# Side-chain swaps in a minibinder against ribosomal RNA large subunit methyltransferase H

The target is ribosomal RNA large subunit methyltransferase H from Bacillota.

Target sequence: MMKFEIYILQKKSQDPKTYQEAMGEYLKRLGAYAKVSVVYKKNAKQVEKILKEPGEHYHILPGRDSMTSPGLAQLINESSVQGISKFHFYIGDLGSEEAKPFHVSSFTQSGSLAGTIILEQIYRAYRILNHQPYHK

Starting minibinder: NNKDIKKGKDFTEEELAEIAEFVVEFIQRDPLLIKPLFEVTKLIFPNMTKKNQKELDKILTAVPKLTAEKAAKKLRDFMIRVKNQ

The two are predicted to dock like this:
């Protein structure tokens, strides 16, 4: 089962409760498809060792060529075929280029909004994968 | 650091149009997103009156019944009005 860990680089107390509730809906729905977690880290220093772990590492950044849901479904499938079992997403000031850029929108820098967006995109990607029976 | 959350008064009208298009797209993909996106929009505009909140709810609830262009225009115009209050 694929693992997704989303790191929000700010204190949890600074992230409004309603954002956490919005992300919670997608975490519940994703439980049928993958192991997904959202983890708050104070800053980039707390993820330095995590950046060295196996798997894919993406830094969520603003950009106009946003990843599409079919594109993410293809990425998950191709990564699984290659034996990759874990994706790491970093939201906030990472301070390094060790993680590949991942575009979710042209306007958001917010950990709370970016977290909701990436979770929806992962959920939609699994909905796409589950509607293609030869991939099951 | 609370500086991660940009507030509605700090968005340009072009940025609000992009947000409106984004919100409409996601609601049309999954109408279950109406409530989460309503809550996220309240965080962008934390000082909305109860009247504004009722209007936002009506706009977002209508999104699945409208074209994307009409829904985005309604939401953008609402956000610009709230930004200027």
């Amino acid at each position: 089962m694929m693992k997704f860990e989303i790191y929000i680089l700010q204190k949890k107390s600074q992230d409004p409760k309603t954002y956490q509730e919005a992300m919670g809906e997608y975490l519940k729905r994703l439980g049928a498809y993958a192991k997904v977690s959202v983890v708050y880290k104070k800053n980039a220093k707390q993820v330095e060792k995590i950046l060295k772990e196996p798997g894919e590492h993406y830094h969520i950044l603003p950009g106009r060529d946003s990843m599409t849901s079919p594109g993410l479904a293809q990425l998950i499938n191709e990564s699984s075929v290659q034996g990759i079992s874990k994706f790491h997403f970093y939201i906030g000031d990472l301070g390094s280029e060790e993680a590949k850029p991942f575009h979710v929108s042209s306007f958001t820098q917010s950990g709370s909004l970016a977290g909701t967006i990436i979770l929806e995109q992962i959920y939609r990607a699994y909905r796409i994968l589950n509607h293609q029976p030869y991939h099951k | 650091n609370n500086k991660d959350i940009k507030k509605g008064k700090d968005f340009t009208e072009e940025e609000l149009a992009e947000i409106a298009e984004f919100v409409v797209e996601f609601i049309q993909r999954d109408p279950l997103l109406i409530k989460p996106l309503f809550e996220v929009t309240k965080l962008i505009f934390p000082n909305m009156t109860k009247k504004n909140q009722k209007e936002l709810d009506k706009i977002l609830t209508a999104v699945p019944k409208l074209t994307a262009e009409k829904a985005a225009k309604k939401l953008r115009d609402f956000m610009i009005r709230v930004k200027n209050q």

All structures and binding changes here come from computer predictions of the interface, not from measurements.

## p.Ile19Leu/p.Asp30Glu

Q: The starting design is the first baseline. Its Ile19, in helix 1, rests on target Phe107, and its loop residue Asp30 forms a salt bridge with target Arg29. Is predicted binding up, down or flat after p.Ile19Leu/p.Asp30Glu?

A: Down. The mutant cannot be placed reliably on the target. Both swaps conserve the chemistry, so side-chain shape or reach may matter at one or both sites.

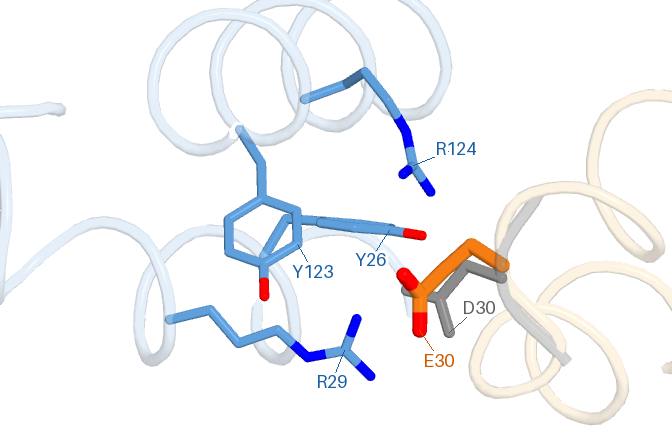
The p.Asp30Glu swap overlaid on the baseline pose, with the old side chain gray, the new one orange, and target Tyr26, Arg29, Tyr123 and Arg124 blue. The close-ups each come from a single predicted structure, whose polar contacts are dashed; the text goes by what most predictions agree on, which may be fewer bonds.

## p.Asp4Glu/p.Arg29Lys

Q: Binder Asp4, in a loop, grazes target Gln109. Binder Arg29, in helix 1, hydrogen-bonds to target Ser69, pairs with Glu120, and lies against the like-charged Arg124, with which it shares a backbone hydrogen bond. Would p.Asp4Glu/p.Arg29Lys be expected to lose grip?

A: Yes, its predicted grip loosens, and no dependable pose emerges. Lysine keeps the charge but may be unable to bridge several partners as arginine's broad tip does.

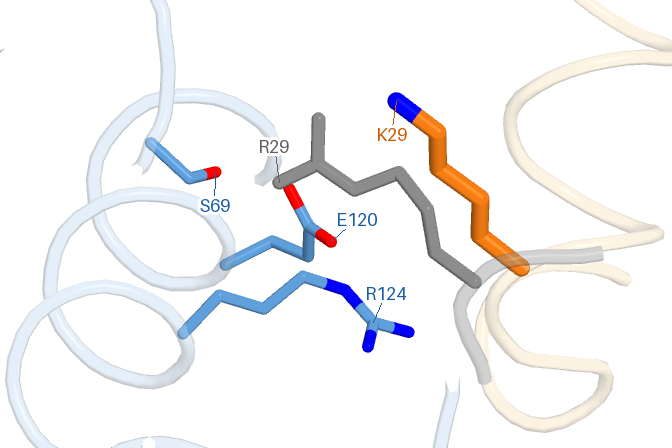
The p.Arg29Lys swap beside target Ser69, Glu120 and Arg124.

## p.Asp4Tyr/p.Leu32Ala/p.Leu43Val

Q: Binder Asp4 skims target Gln109, while in helix 2, Leu32 brushes target Arg29 and Leu43 leans on target Tyr19. Which way does predicted affinity move with p.Asp4Tyr/p.Leu32Ala/p.Leu43Val?

A: Downward. The new contacts are uncertain. Shortening two leucines may remove useful nonpolar surface, although the bulky tyrosine could also be responsible.

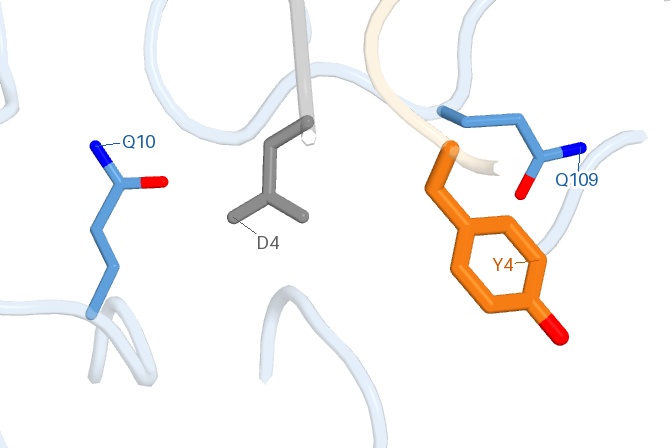
The p.Asp4Tyr swap overlaid on the baseline pose, near target Gln10 and Gln109.

## p.Asn2Phe/p.Phe26Val/p.Asp30Arg

Q: The binder's loop residue Asn2 has no lasting contact, its Phe26 in helix 1 lies against target Glu120, and its Asp30 pairs with target Arg29. Is modelled binding up, down or flat after p.Asn2Phe/p.Phe26Val/p.Asp30Arg?

A: Down, with no trustworthy pose. Reversing the charge at position 30 probably turns attraction into repulsion, and valine fills less space than the ring it replaces.

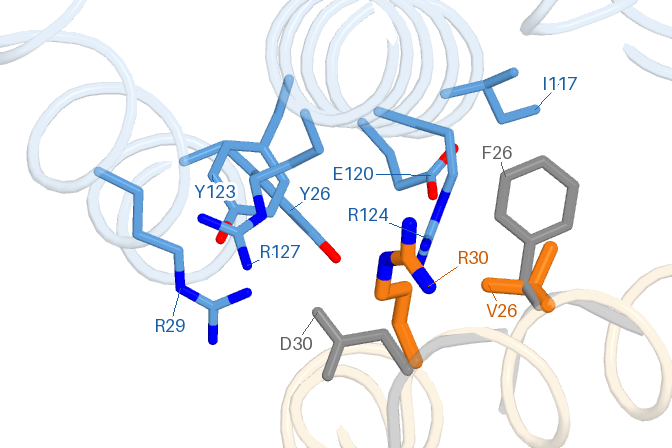
The p.Asp30Arg/p.Phe26Val swaps overlaid on the baseline pose, with target residues including Arg29, Ile117 and Glu120.

## p.Glu18Lys/p.Asp30Pro/p.Leu32Phe

Q: Binder Glu18, in helix 1, pairs with target Arg64 and hydrogen-bonds to Ser106. Binder Asp30 bridges to target Arg29, which binder Leu32 just reaches. Would p.Glu18Lys/p.Asp30Pro/p.Leu32Phe loosen the predicted hold?

A: Yes, the modelled hold weakens. The mutant's placement is unclear, but losing two acids that face target arginines is a plausible cause.

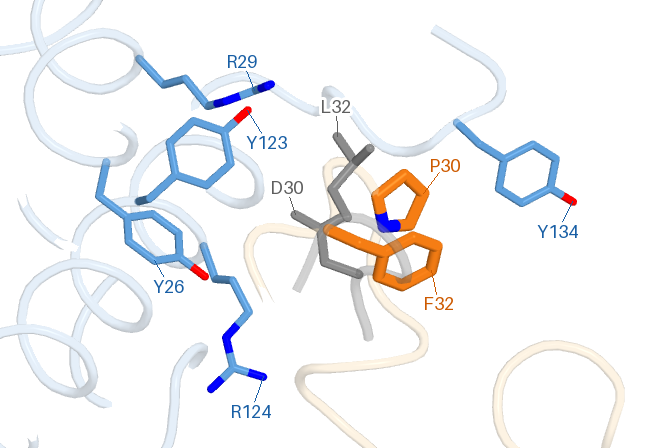
The p.Asp30Pro/p.Leu32Phe swaps near target Tyr26, Arg29 and Tyr123.

## p.Asp4Leu/p.Phe22Tyr/p.Asp30Pro

Q: Binder Phe22, in helix 1, nestles against target Phe107 and Ile117. Binder Asp4 grazes target Gln109, and Asp30 pairs with target Arg29. Where does computed affinity go with p.Asp4Leu/p.Phe22Tyr/p.Asp30Pro?

A: Downward, and the pose is unresolved. Proline cannot keep the salt bridge, and tyrosine's hydroxyl may sit poorly in a nonpolar patch.

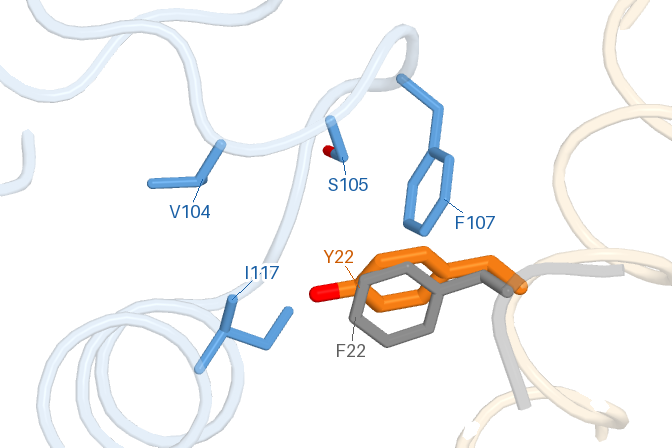
The p.Phe22Tyr swap among target Val104, Ser105, Phe107 and Ile117.

## p.Glu14Asn/p.Glu39Asp

Q: Binder Glu14, in helix 1, has no regular partner, while Glu39, in helix 2, touches target Thr18. Is predicted binding up, down or flat after p.Glu14Asn/p.Glu39Asp?

A: About flat, so neither swap is kept. Binder Asp39 still touches target Thr18 and adds a hydrogen bond to it. That bond may do little more than replace one with water.

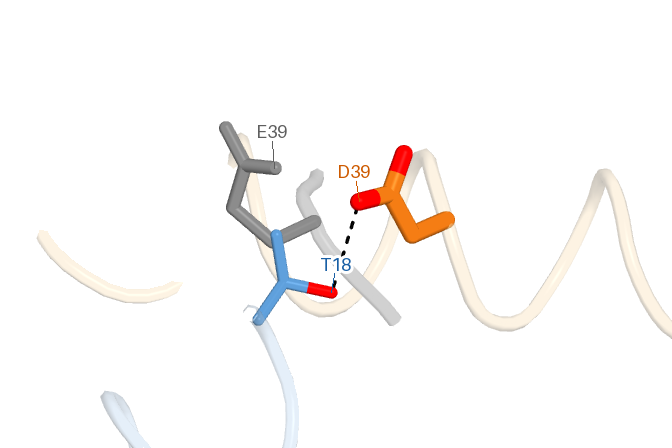
The p.Glu39Asp swap next to target Thr18.

## p.Asn2Ser/p.Phe26Ala/p.Arg29Ala

Q: Binder Asn2 makes no stable contact, Phe26 meets target Glu120, and binder Arg29 engages target Ser69, Glu120 and Arg124. Would p.Asn2Ser/p.Phe26Ala/p.Arg29Ala be expected to lose grip?

A: Yes, its predicted grip slackens. No clear pose is found, but the two alanines presumably strip away both packing and charge pairing around target Glu120.

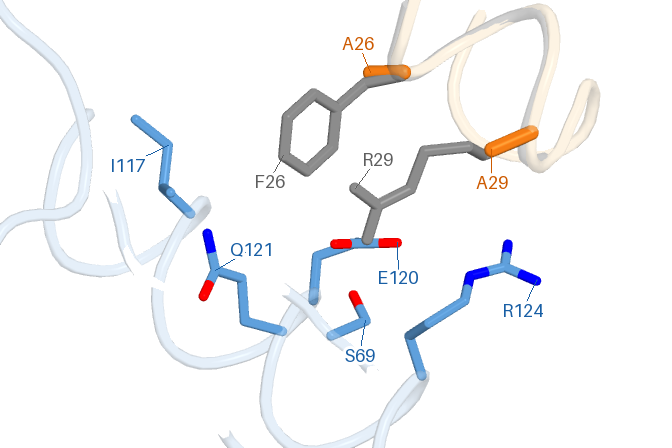
The p.Arg29Ala/p.Phe26Ala swaps overlaid on the baseline pose, with target Ser69, Ile117, Glu120, Gln121 and Arg124.

## p.Asn2Val/p.Ile19Trp

Q: Binder Asn2 lacks a steady partner, and Ile19 rests on target Phe107. Which direction does predicted affinity take with p.Asn2Val/p.Ile19Trp?

A: It stays roughly put, and the baseline is unchanged. Binder Trp19 still meets target Phe107, now joined by binder Phe11, but binder Glu18 loses its hydrogen bond to target Ser106. The gain and loss may cancel.

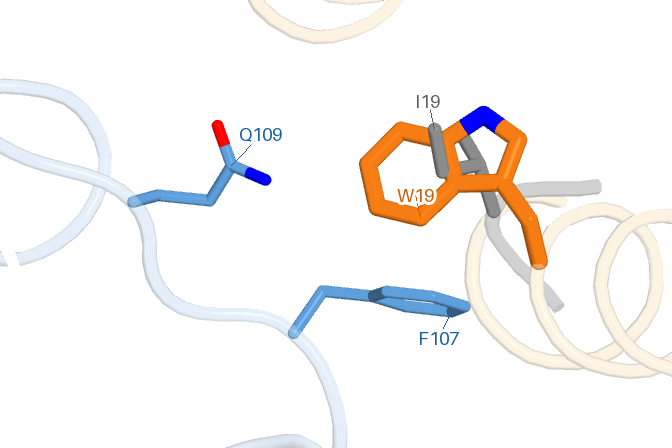
The p.Ile19Trp swap beside target Phe107 and Gln109.

## p.Phe22Ile/p.Glu39Phe

Q: Binder Phe22 sits against target Phe107 and Ile117, and binder Glu39 against target Thr18. Is computed binding up, down or flat after p.Phe22Ile/p.Glu39Phe?

A: Roughly flat, and the mutant is not kept. Its pose is unreliable, so contacts cannot explain the result, and it is weak evidence that either swap is tolerated.

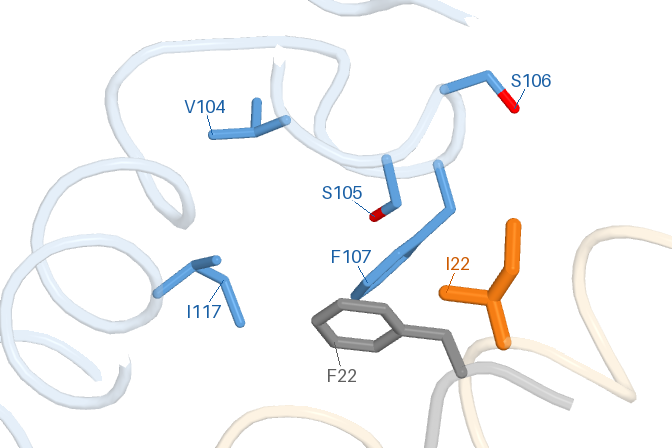
The p.Phe22Ile swap with target Val104, Ser105, Ser106, Phe107 and Ile117.

## p.Ile5His/p.Arg29Asp

Q: The binder's loop residue Ile5 brushes target Ser110, and its Arg29 links target Ser69, Glu120 and Arg124. Would p.Ile5His/p.Arg29Asp weaken the modelled grip?

A: Yes, the grip is predicted to loosen. The geometry is uncertain, but an acid in place of arginine would probably repel target Glu120.

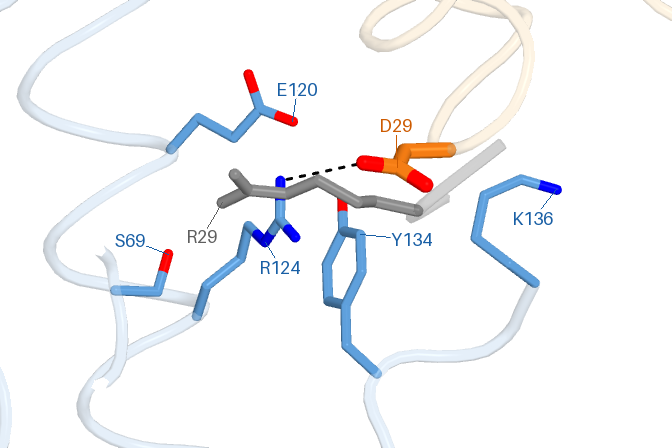
The p.Arg29Asp swap with target residues including Ser69, Glu120 and Arg124.

## p.Asn1Gln/p.Glu14Ala/p.Leu32Glu

Q: Binder Asn1, at the chain's tip, skims target Gln10. Binder Glu14 has no lasting contact, and Leu32 grazes target Arg29. Which way does predicted affinity move with p.Asn1Gln/p.Glu14Ala/p.Leu32Glu?

A: Downward, with no settled pose. The faint original contacts do not explain the loss, though position 32 may prefer a nonpolar side chain.

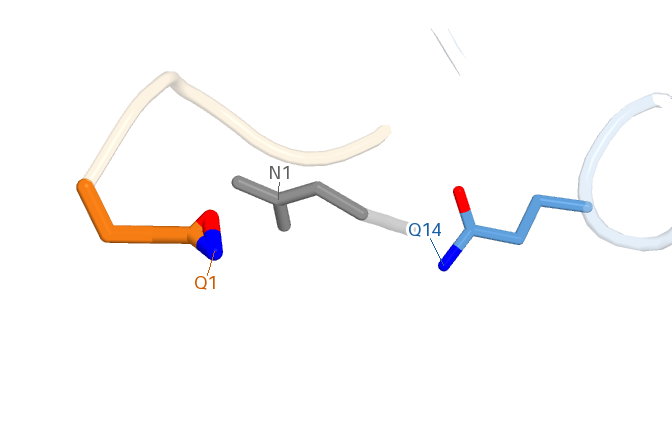
The p.Asn1Gln swap overlaid on the baseline pose, near target Gln14.

## p.Phe22Tyr/p.Phe26Gly/p.Leu32Glu

Q: Binder Phe22 contacts target Phe107 and Ile117, binder Phe26 meets target Glu120, and binder Leu32 just reaches target Arg29. Is modelled binding up, down or flat after p.Phe22Tyr/p.Phe26Gly/p.Leu32Glu?

A: Down. The mutant has no dependable placement. Glycine removes a packing ring and may destabilize helix 1, while the other swaps add polarity that could also hurt.

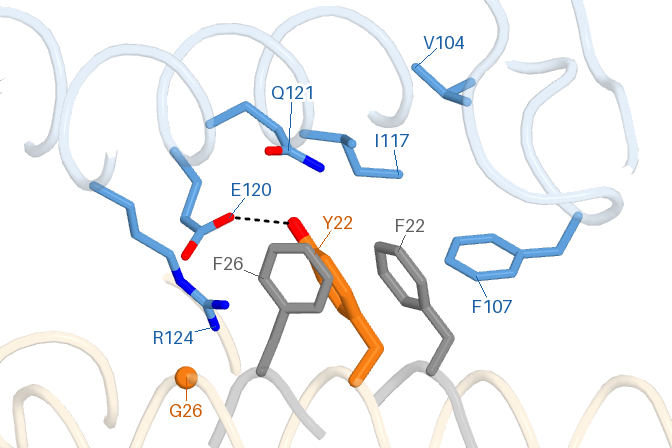
The p.Phe22Tyr/p.Phe26Gly swaps near target Phe107, Ile117, Glu120 and Gln121.

## p.Asn1Thr/p.Phe26Tyr

Q: Binder Asn1 lightly touches target Gln10, and binder Phe26 lies against target Glu120. Would p.Asn1Thr/p.Phe26Tyr be expected to lose grip?

A: No, its predicted grip tightens greatly, and this mutant becomes the baseline. Binder Tyr26 presses on target Ile117 and Glu120 and hydrogen-bonds to Gln121. The pose shifts, and binder Lys35 now meets target Thr18. Binder Thr1 has no steady contact. Tyrosine plausibly helps by keeping the ring while adding a polar anchor, but the two swaps are not tested separately.

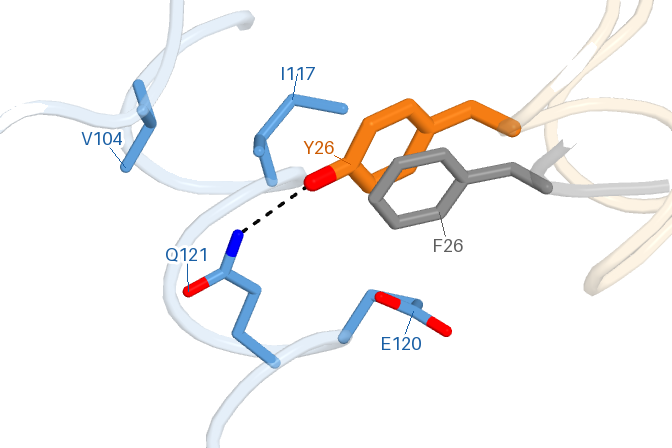
The p.Phe26Tyr swap among target Val104, Ile117, Glu120 and Gln121.

## p.Thr1Asn/p.Leu32Val

Q: In the new baseline, binder Thr1 has no regular partner, and Leu32 rests on target Glu25 and Tyr26. Where does computed affinity go with p.Thr1Asn/p.Leu32Val?

A: Downward, so the baseline stands. Binder Val32 keeps target Tyr26 but loses Glu25, and binder Asn1 makes no lasting contact. Binder Asp30 gains a hydrogen bond to target Tyr134, while binder Arg29 loses its backbone hydrogen bond with target Arg124. The losses may outweigh the gain in this setting, or position 1 may matter in ways the contacts miss.

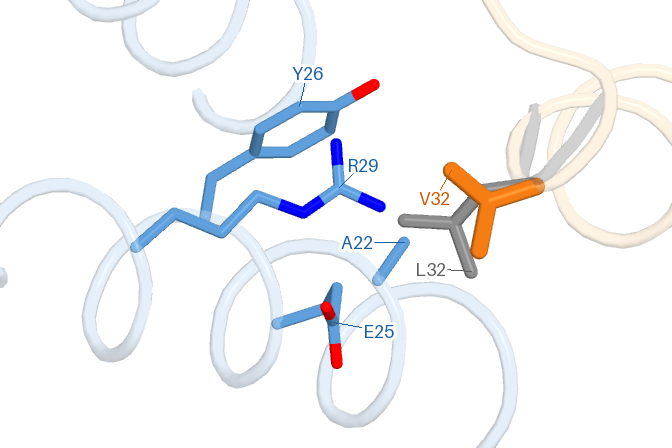
The p.Leu32Val swap facing target Ala22, Glu25, Tyr26 and Arg29.

## p.Tyr26Leu/p.Leu33Val

Q: Binder Tyr26 touches target Ile117 and Glu120 and bonds to Gln121. Binder Leu33, in helix 2, leans on the target's own Tyr26. Is predicted binding up, down or flat after p.Tyr26Leu/p.Leu33Val?

A: Sharply down, with no reliable pose. Leucine offers neither ring nor hydroxyl at position 26, and valine at 33 may fall short of its partner.

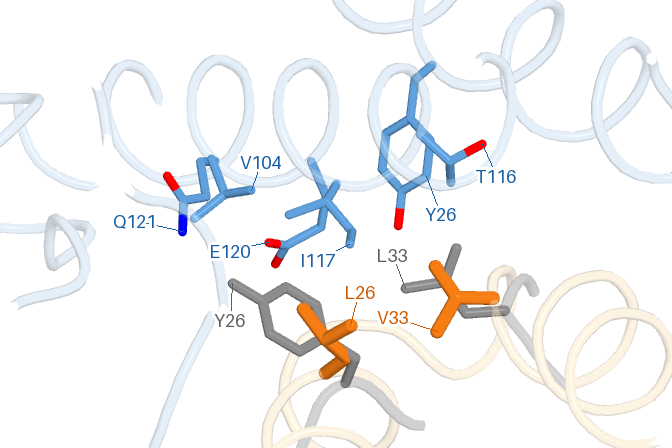
The p.Tyr26Leu/p.Leu33Val swaps near target Tyr26, Ile117, Glu120 and Gln121.

## p.Asn2Leu/p.Glu39Lys

Q: Binder Asn2 has no stable contact, and Glu39 now lies against target Tyr19. Would p.Asn2Leu/p.Glu39Lys loosen the modelled hold?

A: Yes, the predicted hold is far weaker. The charge reversal is a suspect, but Glu39 has no salt bridge to lose and the mutant's pose is unclear, so the cause stays open.

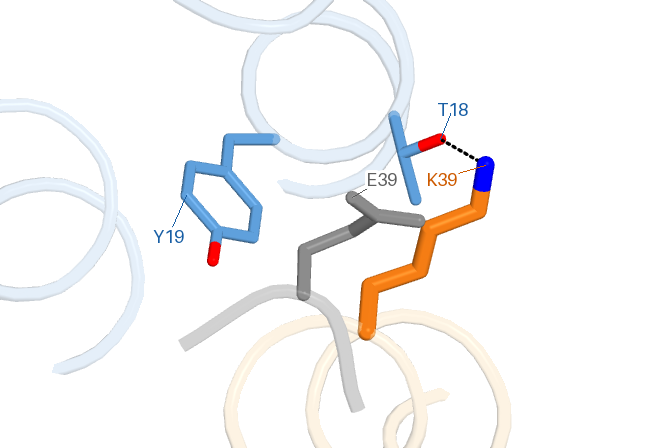
The p.Glu39Lys swap beside target Thr18 and Tyr19.

## p.Phe22Trp/p.Tyr26Trp/p.Glu39Met

Q: Binder Phe22 fits against target Ser105, Phe107 and Ile117. Binder Tyr26 engages target Ile117, Glu120 and Gln121, and binder Glu39 touches target Tyr19. Which way does predicted affinity move with p.Phe22Trp/p.Tyr26Trp/p.Glu39Met?

A: Steeply downward, and the pose is unresolved. Two tryptophans a helical turn apart may crowd target Ile117, and the hydroxyl suited to target Gln121 is gone. Methionine could contribute too.

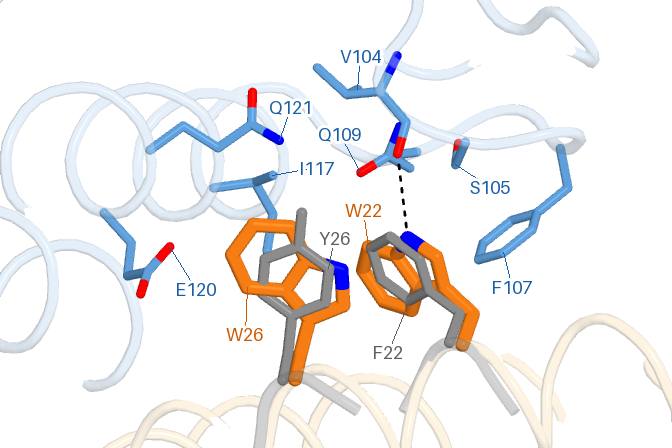
The p.Phe22Trp/p.Tyr26Trp swaps near target Phe107, Ile117, Glu120 and Gln121.

## p.Leu32Val/p.Val40Asp/p.Thr41Ile

Q: Along binder helix 2, Leu32 rests on target Glu25 and Tyr26, Val40 meets target Tyr19 and Leu113, and Thr41 has no steady partner. Is computed binding up, down or flat after p.Leu32Val/p.Val40Asp/p.Thr41Ile?

A: Up by a wide margin, and all three swaps join the baseline. Binder Asp40 hydrogen-bonds to target Tyr19 and Ser110, with backbone bonds at both, and sits against Ser110 and Leu113. Binder Val32 touches target Ala22, Glu25 and Tyr26, while binder Ile41 makes no lasting contact. Binder Ile5 and Pro36 gain packing against target Gln109 and Ala22, respectively.

Aspartate probably satisfies polar groups that valine's side chain cannot, though its effect is not isolated. Since p.Leu32Val also appears in a mutant predicted to bind worse, its own value is unclear.

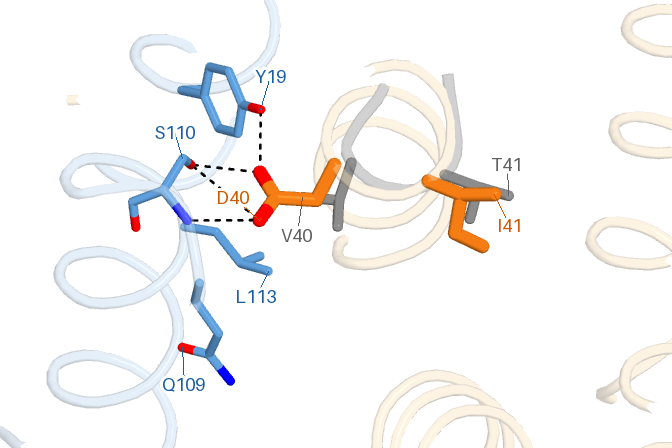
The p.Val40Asp/p.Thr41Ile swaps with target Tyr19, Gln109, Ser110 and Leu113.

## The design with p.Asn1Thr/p.Phe26Tyr/p.Leu32Val/p.Val40Asp/p.Thr41Ile

This last baseline is the best design overall. It is predicted to bind far better than the start, and its interface is modelled with confidence.

Final sequence: TNKDIKKGKDFTEEELAEIAEFVVEYIQRDPVLIKPLFEDIKLIFPNMTKKNQKELDKILTAVPKLTAEKAAKKLRDFMIRVKNQ

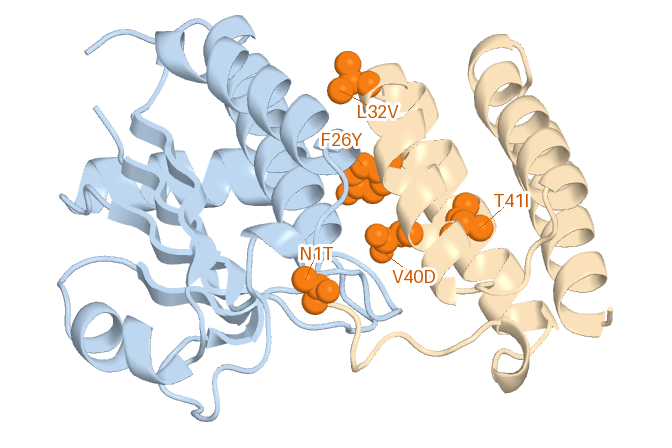
The whole final complex, with the target pale blue, the binder pale orange and the side chains that differ from the start as orange spheres.

## What this target wants from a binder

On binder helix 1, the predictions favor nonpolar side chains at 19 and 22 against target Phe107, and a tyrosine at 26 that covers target Ile117 and Glu120 while bonding to Gln121. Flanking these, binder Glu18 bonds to target Ser106, and binder Arg29 links target Ser69 and Glu120. In the following loop, Asp30 pairs with target Arg29 and bonds to target Tyr26.

On helix 2, they favor aliphatic side chains at 32 and 33 against target Tyr26, an acid at 39 beside target Thr18 and Tyr19, and an aspartate at 40 that reaches both target Tyr19 and Ser110.

They disfavor mutants that reverse the charge at binder positions 18, 29, 30 or 39, otherwise replace binder Arg29 or Asp30, remove the ring at 26, put an acid at 32, or place tryptophan at both 22 and 26. Every mutant carries several swaps, so each preference is an inference from combinations.